# Fitting a minibinder to an exposed strand edge of DSC1

An exposed strand edge poses a double chemical problem: its backbone offers hydrogen bonds that demand precise geometry, while the side chains around it call for a matching mix of oily and polar partners. Here that edge belonged to disease resistance-like protein DSC1 isoform X1 from Malus sylvestris, and the binder was a 65-residue miniprotein.

Target sequence, possibly a single domain of the protein: MTSINCTVHVRSTITSCIIRLQLSSSTFKEMYNLRLLKIHGSEDFPKFIGFHDAIFGEVYYKIDLSQGLESLPNALRYLCWDRYPLKSLPSKFSPNNLVELRMPYSRLEVPLWNKNQNLGNLKVIDLSYCTHLAEVPDLSRTSKIEHINFSGCIRLTRIPSYFKDFDKLTYLHLGHSENLKSFPQMPDNIEFLDLSFTTIKELPTSAIQCLLGLTTIKLSYCK

Starting binder: MKIILELILKDGKKIKRLQIIQDENTSEKLVKGAFKVMKKNIKKEIKKLNNKDYIIELRIREEEE

Computed backbone of the complex, before any changes:
Amino acid sequence: MTSINCTVHVRSTITSCIIRLQLSSSTFKEMYNLRLLKIHGSEDFPKFIGFHDAIFGEVYYKIDLSQGLESLPNALRYLCWDRYPLKSLPSKFSPNNLVELRMPYSRLEVPLWNKNQNLGNLKVIDLSYCTHLAEVPDLSRTSKIEHINFSGCIRLTRIPSYFKDFDKLTYLHLGHSENLKSFPQMPDNIEFLDLSFTTIKELPTSAIQCLLGLTTIKLSYCK
Amino acid sequence: MKIILELILKDGKKIKRLQIIQDENTSEKLVKGAFKVMKKNIKKEIKKLNNKDYIIELRIREEEE
């Protein structure tokens, strides 16, 4: 029996602080036709006044992968996994079919995949608030990339120069990536650019000449 | 502060909208650079109009998203 879509929706009503799901390392091994995997928590989180040590807490969940993760299905087109608990994707996963990769608040480090990994179908990457991420994963082969969100990646210090070659990139969010010090090279079709809460202090002349499609630029708190 | 620039044809059709979000903590050089980007965007769009009549509307708000 093969699933094309698998969505794990984690929800708690009010009284639990942590919902724990245990997954074996081989959980996804036989899911050859799985094209969408989505694991996320719902933020039905009212403003709590609410119970002893967690009265200011959020609803949390934790996927327990104590034995690691052996593989992910190579047919995946959409991988959305909030709070992914491992430092990288499984070595037995080829991400070349991915159209979207969204893993916000995850413990990811580099490398996520081998250098020069073919990501020719990738249009969207969201690694927002991956606070252990010290380098941009290798995106040198993402000819279709349209949307990049690295907001809150507090350890990033630079953006690779090949970003200037992303001729379909329209959305670049680097807000709260507070250690970025220099303006990144970027293509001329950006429509949304967020540099808020970074230490970038000026737009170079080359950027002024190329930001001609812009509809929004956010520069708050760029001291 | 949100600065919204719109280029509008005389019949009311909006052909460009650009917004800049900045505040008193945005460096002076960034503020000047953002203004230059705004000017370049307007010049580019006006050239495309090829002498059609237009209106430029500039609004300033204190709202932030």
């Amino acid at each position: 029996m093969t699933s094309i879509n698998c969505t794990v929706h984690v929800r708690s009503t009010i009284t639990s602080c942590i919902i724990r799901l245990q997954l074996s390392s081989s959980t996804f091994k036989e899911m050859y036709n799985l094209r969408l995997l989505k694991i996320h928590g719902s933020e039905d989180f009212p403003k709590f006044i609410g119970f002893h040590d967690a009265i200011f807490g959020e609803v949390y969940y934790k996927i327990d992968l104590s034995q690691g993760l052996e593989s992910l299905p190579n047919a995946l087109r959409y991988l959305c996994w909030d709070r992914y608990p491992l430092k990288s994707l499984p070595s037995k996963f080829s991400p070349n079919n991915l159209v979207e990769l969204r893993m916000p608040y995850s413990r990811l480090e580099v490398p996520l995949w081998n250098k020069n990994q073919n990501l020719g179908n990738l249009k969207v990457i969201d690694l927002s608030y991956c606070t252990h991420l010290a380098e941009v994963p290798d995106l040198s082969r993402t000819s279709k990339i349209e949307h990049i969100n690295f907001s809150g990646c507090i350890r990033l210090t630079r953006i690779p120069s090949y970003f200037k070659d992303f001729d379909k990139l329209t959305y670049l969010h680097l807000g709260h990536s507070e250690n970025l010090k220099s303006f990144p090279q970027m293509p001329d079709n950006i429509e949304f650019l967020d540099l808020s809460f970074t230490t970038i202090k000026e737009l170079p002349t080359s950027a002024i000449q190329c930001l001609l499609g812009l509809t929004t630029i956010k520069l708050s708190y760029c001291k | 502060m949100k600065i919204i620039l719109e280029l509008i044809l005389k019949d009311g059709k909006k052909i460009k909208r650009l917004q800049i979000i900045q505040d008193e903590n945005t460096s002076e050089k960034l503020v000047k650079g953002a203004f230059k980007v705004m000017k370049k965007n307007i010049k580019k769009e006006i050239k495309k109009l090829n002498n059609k009549d237009y209106i430029i509307e500039l609004r300033i708000r204190e709202e932030e998203e």

All structures and binding changes came from computational predictions of the interface, and none was measured.

The binder's second strand paired with the target's backbone from T215 to L219. The following binder loop lay against target S220 to K223, and the binder helix covered a largely hydrophobic surface that included target L203, I208 and L211. Each step modified the best design so far.

## The paired strand and the helix beside it

If the binder took on I20W, its engagement with the target was predicted to be severely impaired. Binder I20 had rested against target I217 in the middle of the paired strand, and with tryptophan no reliable complex emerged. The large ring probably did not fit there, and it was discarded.

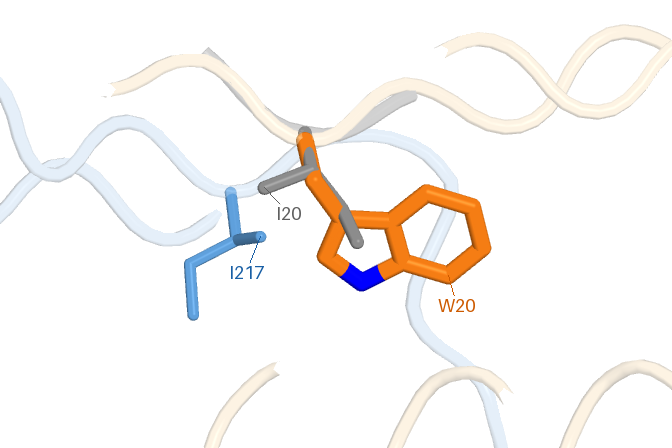
Binder substitution I20W beside target I217, with the old side chain in gray, the new one in orange and the target in blue. Here and below, any dashes link polar atoms that lie close in one sampled model; a bond that most other predictions lack is treated as absent in the text.

Consider R17E with L30E, which greatly worsened predicted binding. Binder R17 had only grazed the target, whereas L30, on the helix, had nestled among target K201, E202, L203, L219 and C222. The variant had no dependable placement and was dropped. Burying a carboxylate at position 30 was a plausible cause, though neither substitution was tested alone.

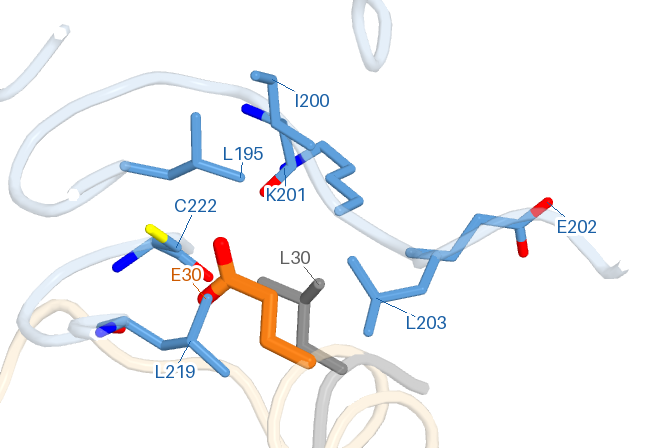
Binder L30E, laid onto the earlier pose, among target residues including L203, L219 and C222.

The I21F, L30Y and G33S variant was expected to leave the binder far less able to bind. Binder I21 had paired with the backbone of target I217 and L219, while G33 sat close to target L203 and I208. All three replacements added bulk, so crowding may explain why no convincing complex formed. None was kept.

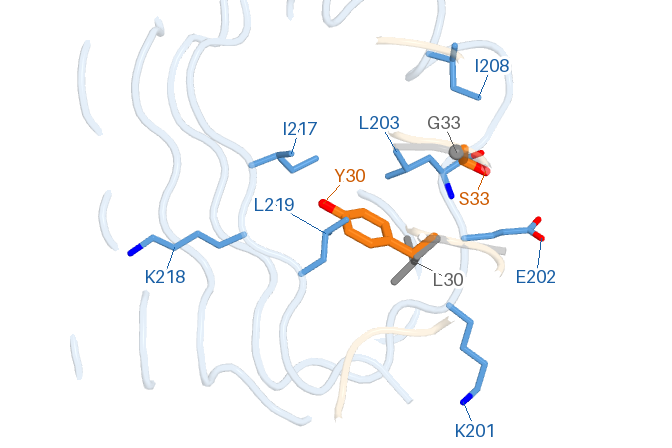
Binder L30Y and G33S, laid onto the earlier pose, near target L203, I208 and L219.

If the binder acquired L18H, N25E and K44R, its predicted engagement fell sharply. The original residues had touched target L214 and T215 from the strand, Y221 and K223 from the loop, and L212 from the helix, respectively. With no trustworthy structure for the variant, the cause stayed unresolved, and the starting design remained the best so far.

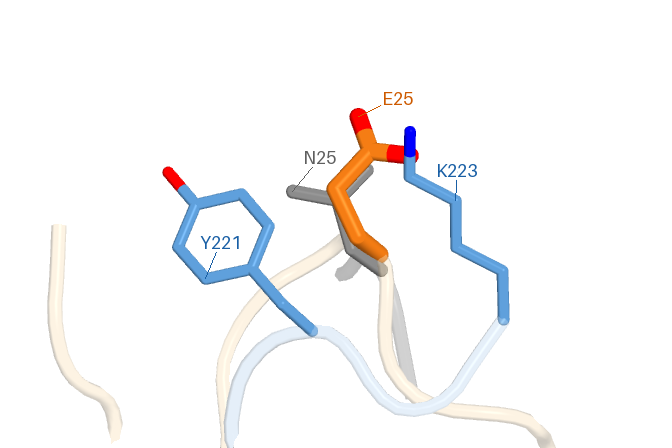
Binder N25E beside target Y221 and K223.

Consider I20V with I56T, which improved modelled binding. Valine, branched near the backbone like isoleucine, preserved the contact with target I217. Binder position 56, on the third strand, had no lasting target contact either way. The contacts did not explain the gain, but both substitutions were carried forward.

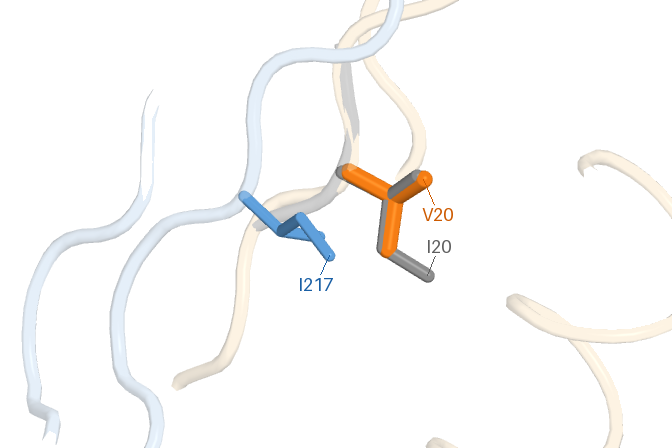
Binder I20V against target I217.

The V20I and K40R variant was predicted to leave the binder better able to bind. The restored isoleucine still met target I217. On the helix, arginine kept lysine's contact with target L212 and added a hydrogen bond to the backbone of I208, a role suited to its guanidinium group.

Nearby packing shifted too: binder L30 reached target I200, and binder V37 and M38 reached target L214. Meanwhile, binder K16 and L18 let go of L214, and binder K44 left L212. Both substitutions were retained, their separate contributions unknown.

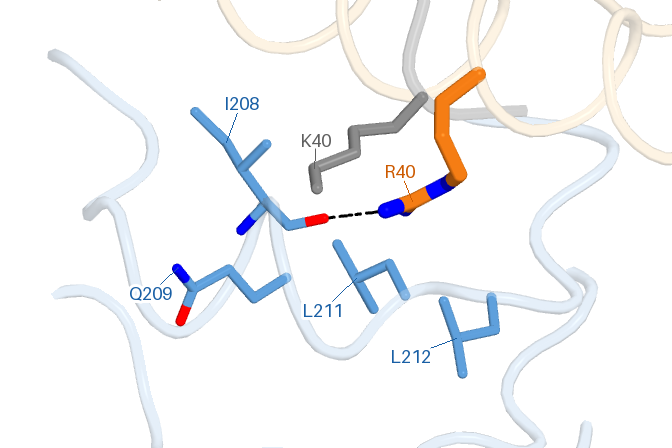
Binder K40R near target I208, Q209, L211 and L212.

## The connecting loop and its flanks

If the binder took on Q22F, N25E and F35Y, its engagement was expected to be enhanced. In the loop, N25 had by now touched only target Y221, whereas E25 also lay against target K223 and formed a salt bridge with it. Binder position 22 still only brushed the target, and position 35 had no steady contact. Charge pairing was a reasonable, unproven explanation, and all three were kept.

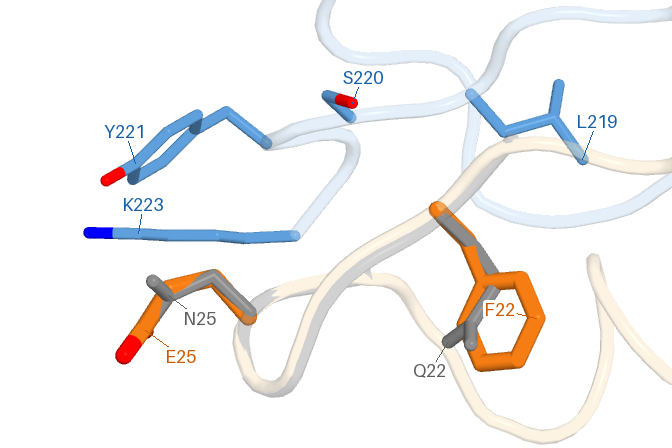
Binder N25E and Q22F with target L219, S220, Y221 and K223.

Consider Q19P, T26D and N41D, which made computed binding much worse. Binder Q19 had paired with target T215 and I217, while binder T26 had hydrogen-bonded to the target backbone at L219, and binder N41 at L211 and L214. Proline lacks a backbone NH, and a charged aspartate side chain cannot donate hydrogen bonds, so any of the three might have disrupted this network. The variant found no credible pose and was rejected.

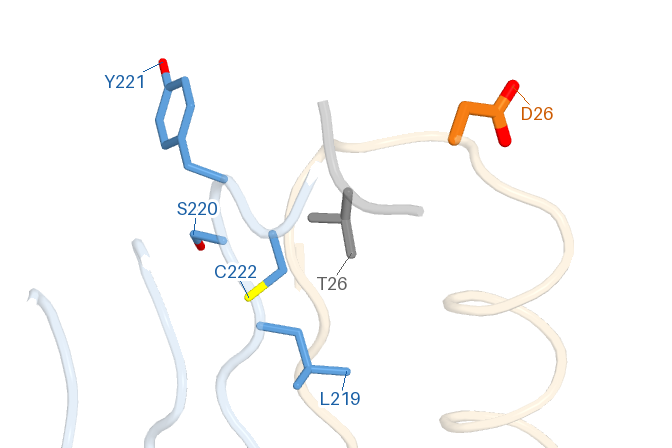
Binder T26D, laid onto the earlier pose, beside target L219 to C222.

The I20L, F22M and V37T variant was predicted to be much less able to bind. Binder I20 had contacted target I217, binder F22 had been marginal, and binder V37 had sat against target I208, L211 and L214. A hydroxyl in that oily patch, or different branching at position 20, could explain the absence of a reliable complex. The set was dropped.

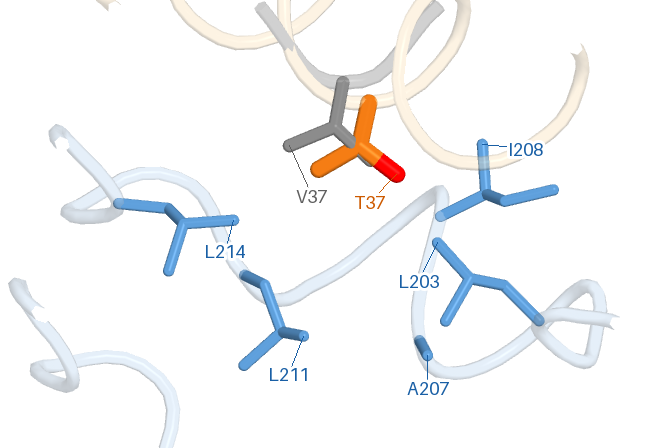
Binder V37T among target L203, A207, I208, L211 and L214.

## The helix face and the interface rim

If the binder adopted I55E, its predicted engagement was enhanced. Neither residue at this loop position made a persistent target contact, so the interface offered no explanation. Glutamate may simply have suited the binder's own surface better, and it was carried forward.

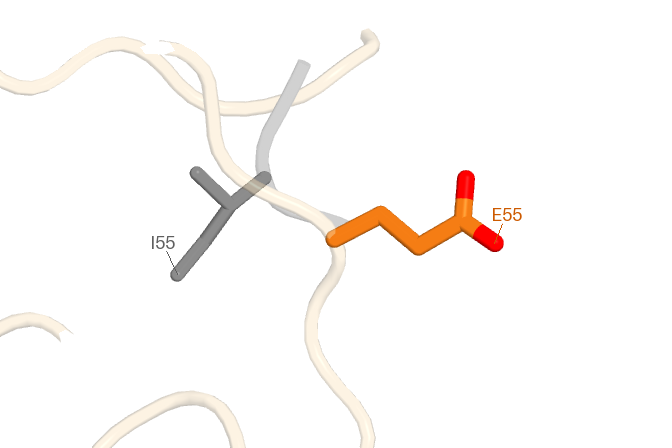
Binder I55E, with no target residue close enough to draw.

Consider K36L, which worsened modelled binding. The binder's lysine had leaned on target I208, which leucine scarcely reached. Binder F22 gained contact with target L219, but the bond from binder Q19 to target T216 and the salt bridge from binder E25 disappeared. Lysine was retained; its long, flexible hydrocarbon stem probably fitted better than a shorter, branched group.

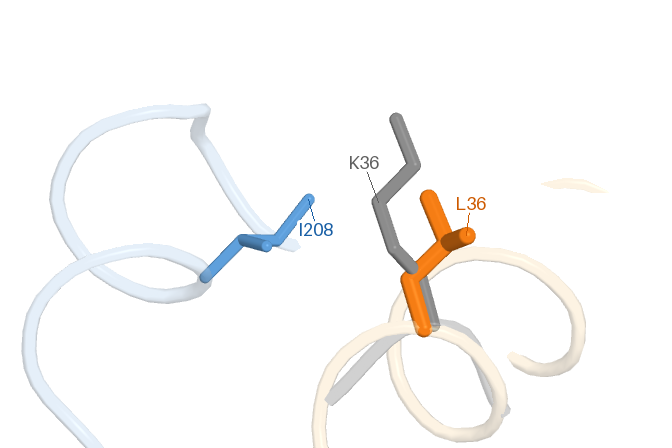
Binder K36L beside target I208.

The L18Q and E25S variant was expected to leave the binder far less able to bind. Binder Q18 still touched target T215, but serine gave up both the packing against target Y221 and the salt bridge to K223. Hydrogen bonds to target T216 and L214 also vanished, despite new packing on I217 and L219. The lost charge pair may have contributed, and neither substitution was kept.

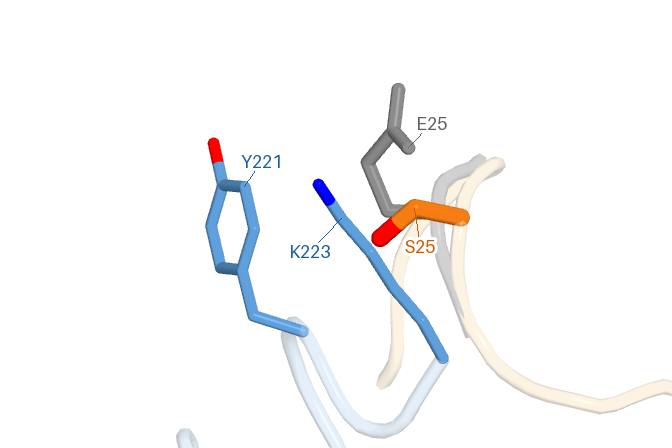
Binder E25S with target Y221 and K223.

If the binder took on E65D, its engagement was predicted to be roughly preserved. This terminal residue stayed acidic and had no steady target contact in either form. The best design so far was unchanged.

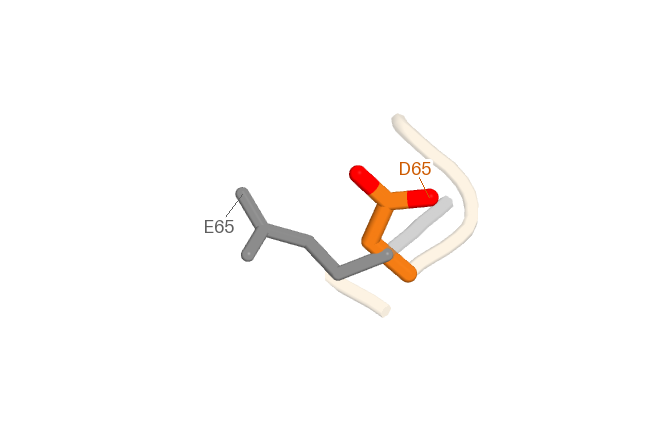
Binder E65D, with no target residue near enough to show.

Consider M38V with N41I, which greatly weakened predicted binding. Binder M38 had stretched across target L214 to I217, and the shorter valine lost those contacts. Isoleucine touched target L212 and L214 but could not reproduce asparagine's hydrogen bonds to the backbone. Either loss could have mattered, and the pair was discarded.

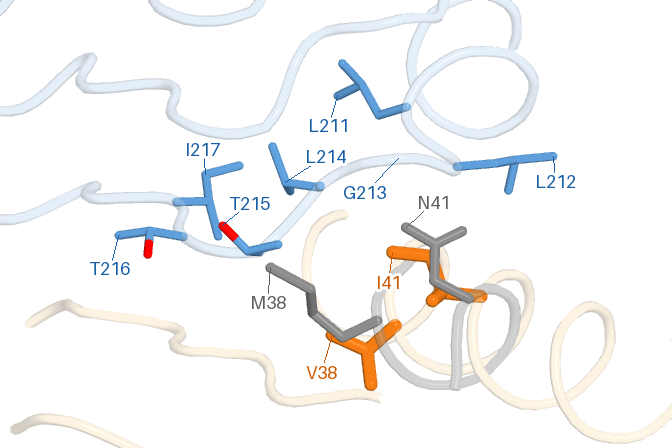
Binder N41I and M38V along target L211 to I217.

The K29E variant was expected to leave the binder about as able to bind as before. Binder K29 had formed a salt bridge with target E202, whereas glutamate only skimmed K201 and E202. That bridge apparently contributed little, perhaps because water competed for both charges. Lysine stayed.

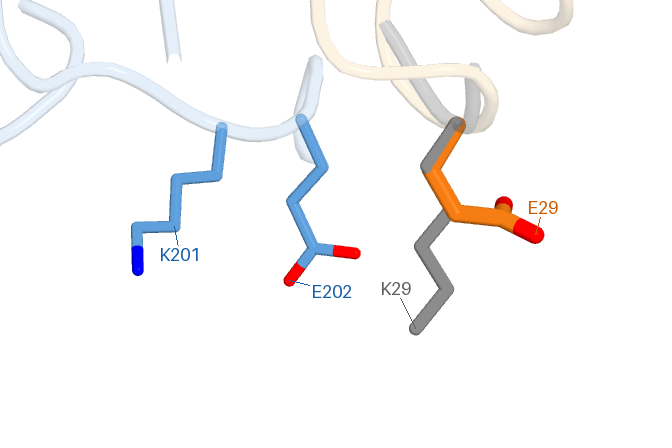
Binder K29E near target K201 and E202.

## The binder's sheet and neighbouring helix

If the binder acquired I21V, F22P and R59K, its computed engagement was impaired. Binder V21 kept the strand pairing and the contact with target K218, even adding a backbone bond to S220. Position 22 remained marginal, and position 59 made no lasting contact. Proline may have strained the binder's strand, but the contacts did not explain the decline, and the set was dropped.

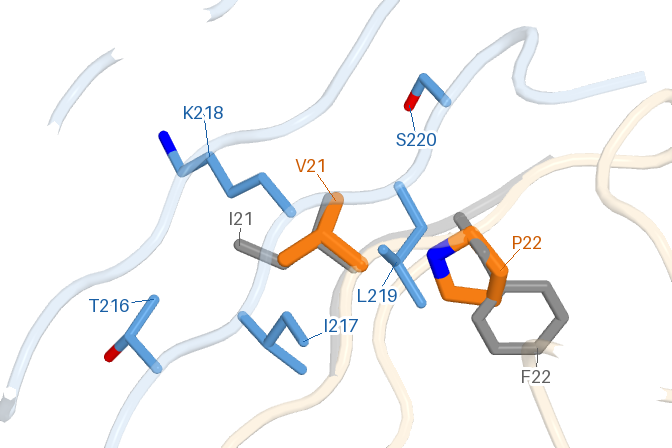
Binder I21V and F22P alongside target T216 to S220.

Consider I8F, N51S and E62K, which improved predicted binding. These lay on the binder's first strand, helix and third strand, respectively, with no steady target contact before or after. Any benefit was presumably indirect, and all three were carried forward.

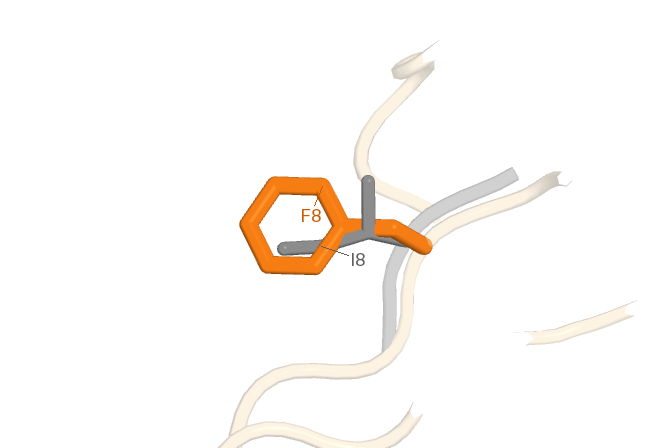
Binder I8F, with no target residue within drawing range.

The I15V and K36L variant was predicted to leave the binder less able to bind. Binder position 15 had no lasting contact either way, while leucine lost lysine's hold on target I208. New packing on target L219 and L212 did not appear to compensate. The result echoed K36L alone, and the pair was rejected.

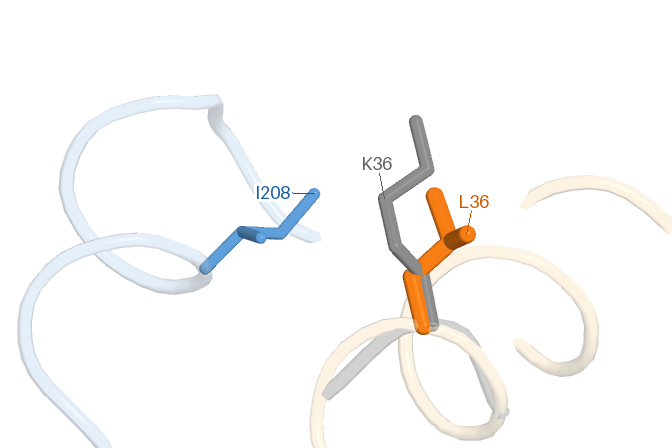
Binder K36L and target I208.

## The interface as a whole

The best design overall came from the step that introduced I8F, N51S and E62K. It also carried Q22F, N25E, F35Y, K40R, I55E and I56T. Its interface was modelled with confidence, and its predicted binding was far better than the starting design's.

Final binder: MKIILELFLKDGKKIKRLQIIFDEETSEKLVKGAYKVMKRNIKKEIKKLNSKDYETELRIRKEEE

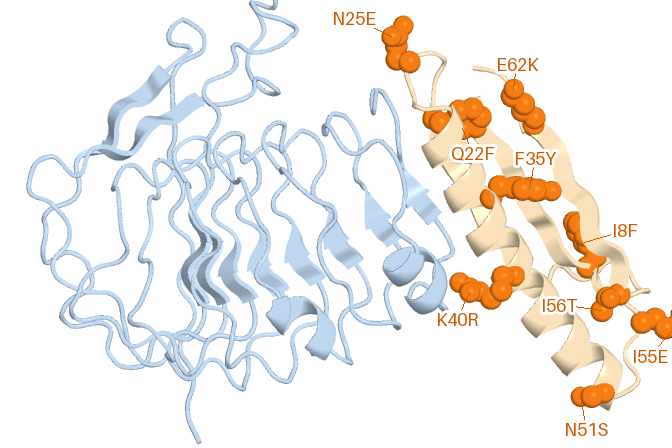
The final complex, with the target in pale blue, the binder in pale orange and side chains that differ from the start as orange spheres.

The predictions favored a binder strand that paired with target T215 to L219 through Q19 and I21, with a compact isoleucine or valine at position 20. On the binder helix, they favored hydrophobic L30, V37 and M38, the long stem of K36, and hydrogen-bond donors at R40 and N41 facing the target backbone. In the binder loop, they favored T26 against the target backbone and an acidic residue at position 25 opposite target K223, whereas the charge at binder position 29 mattered little.

The clearest things to avoid were tryptophan at binder position 20 and leucine at 36, each tested alone. Combined substitutions also argued, less directly, against proline in the paired strand, charge or extra bulk at 30, polarity at 37, a shorter side chain at 38, and the loss of donors at 26 and 41.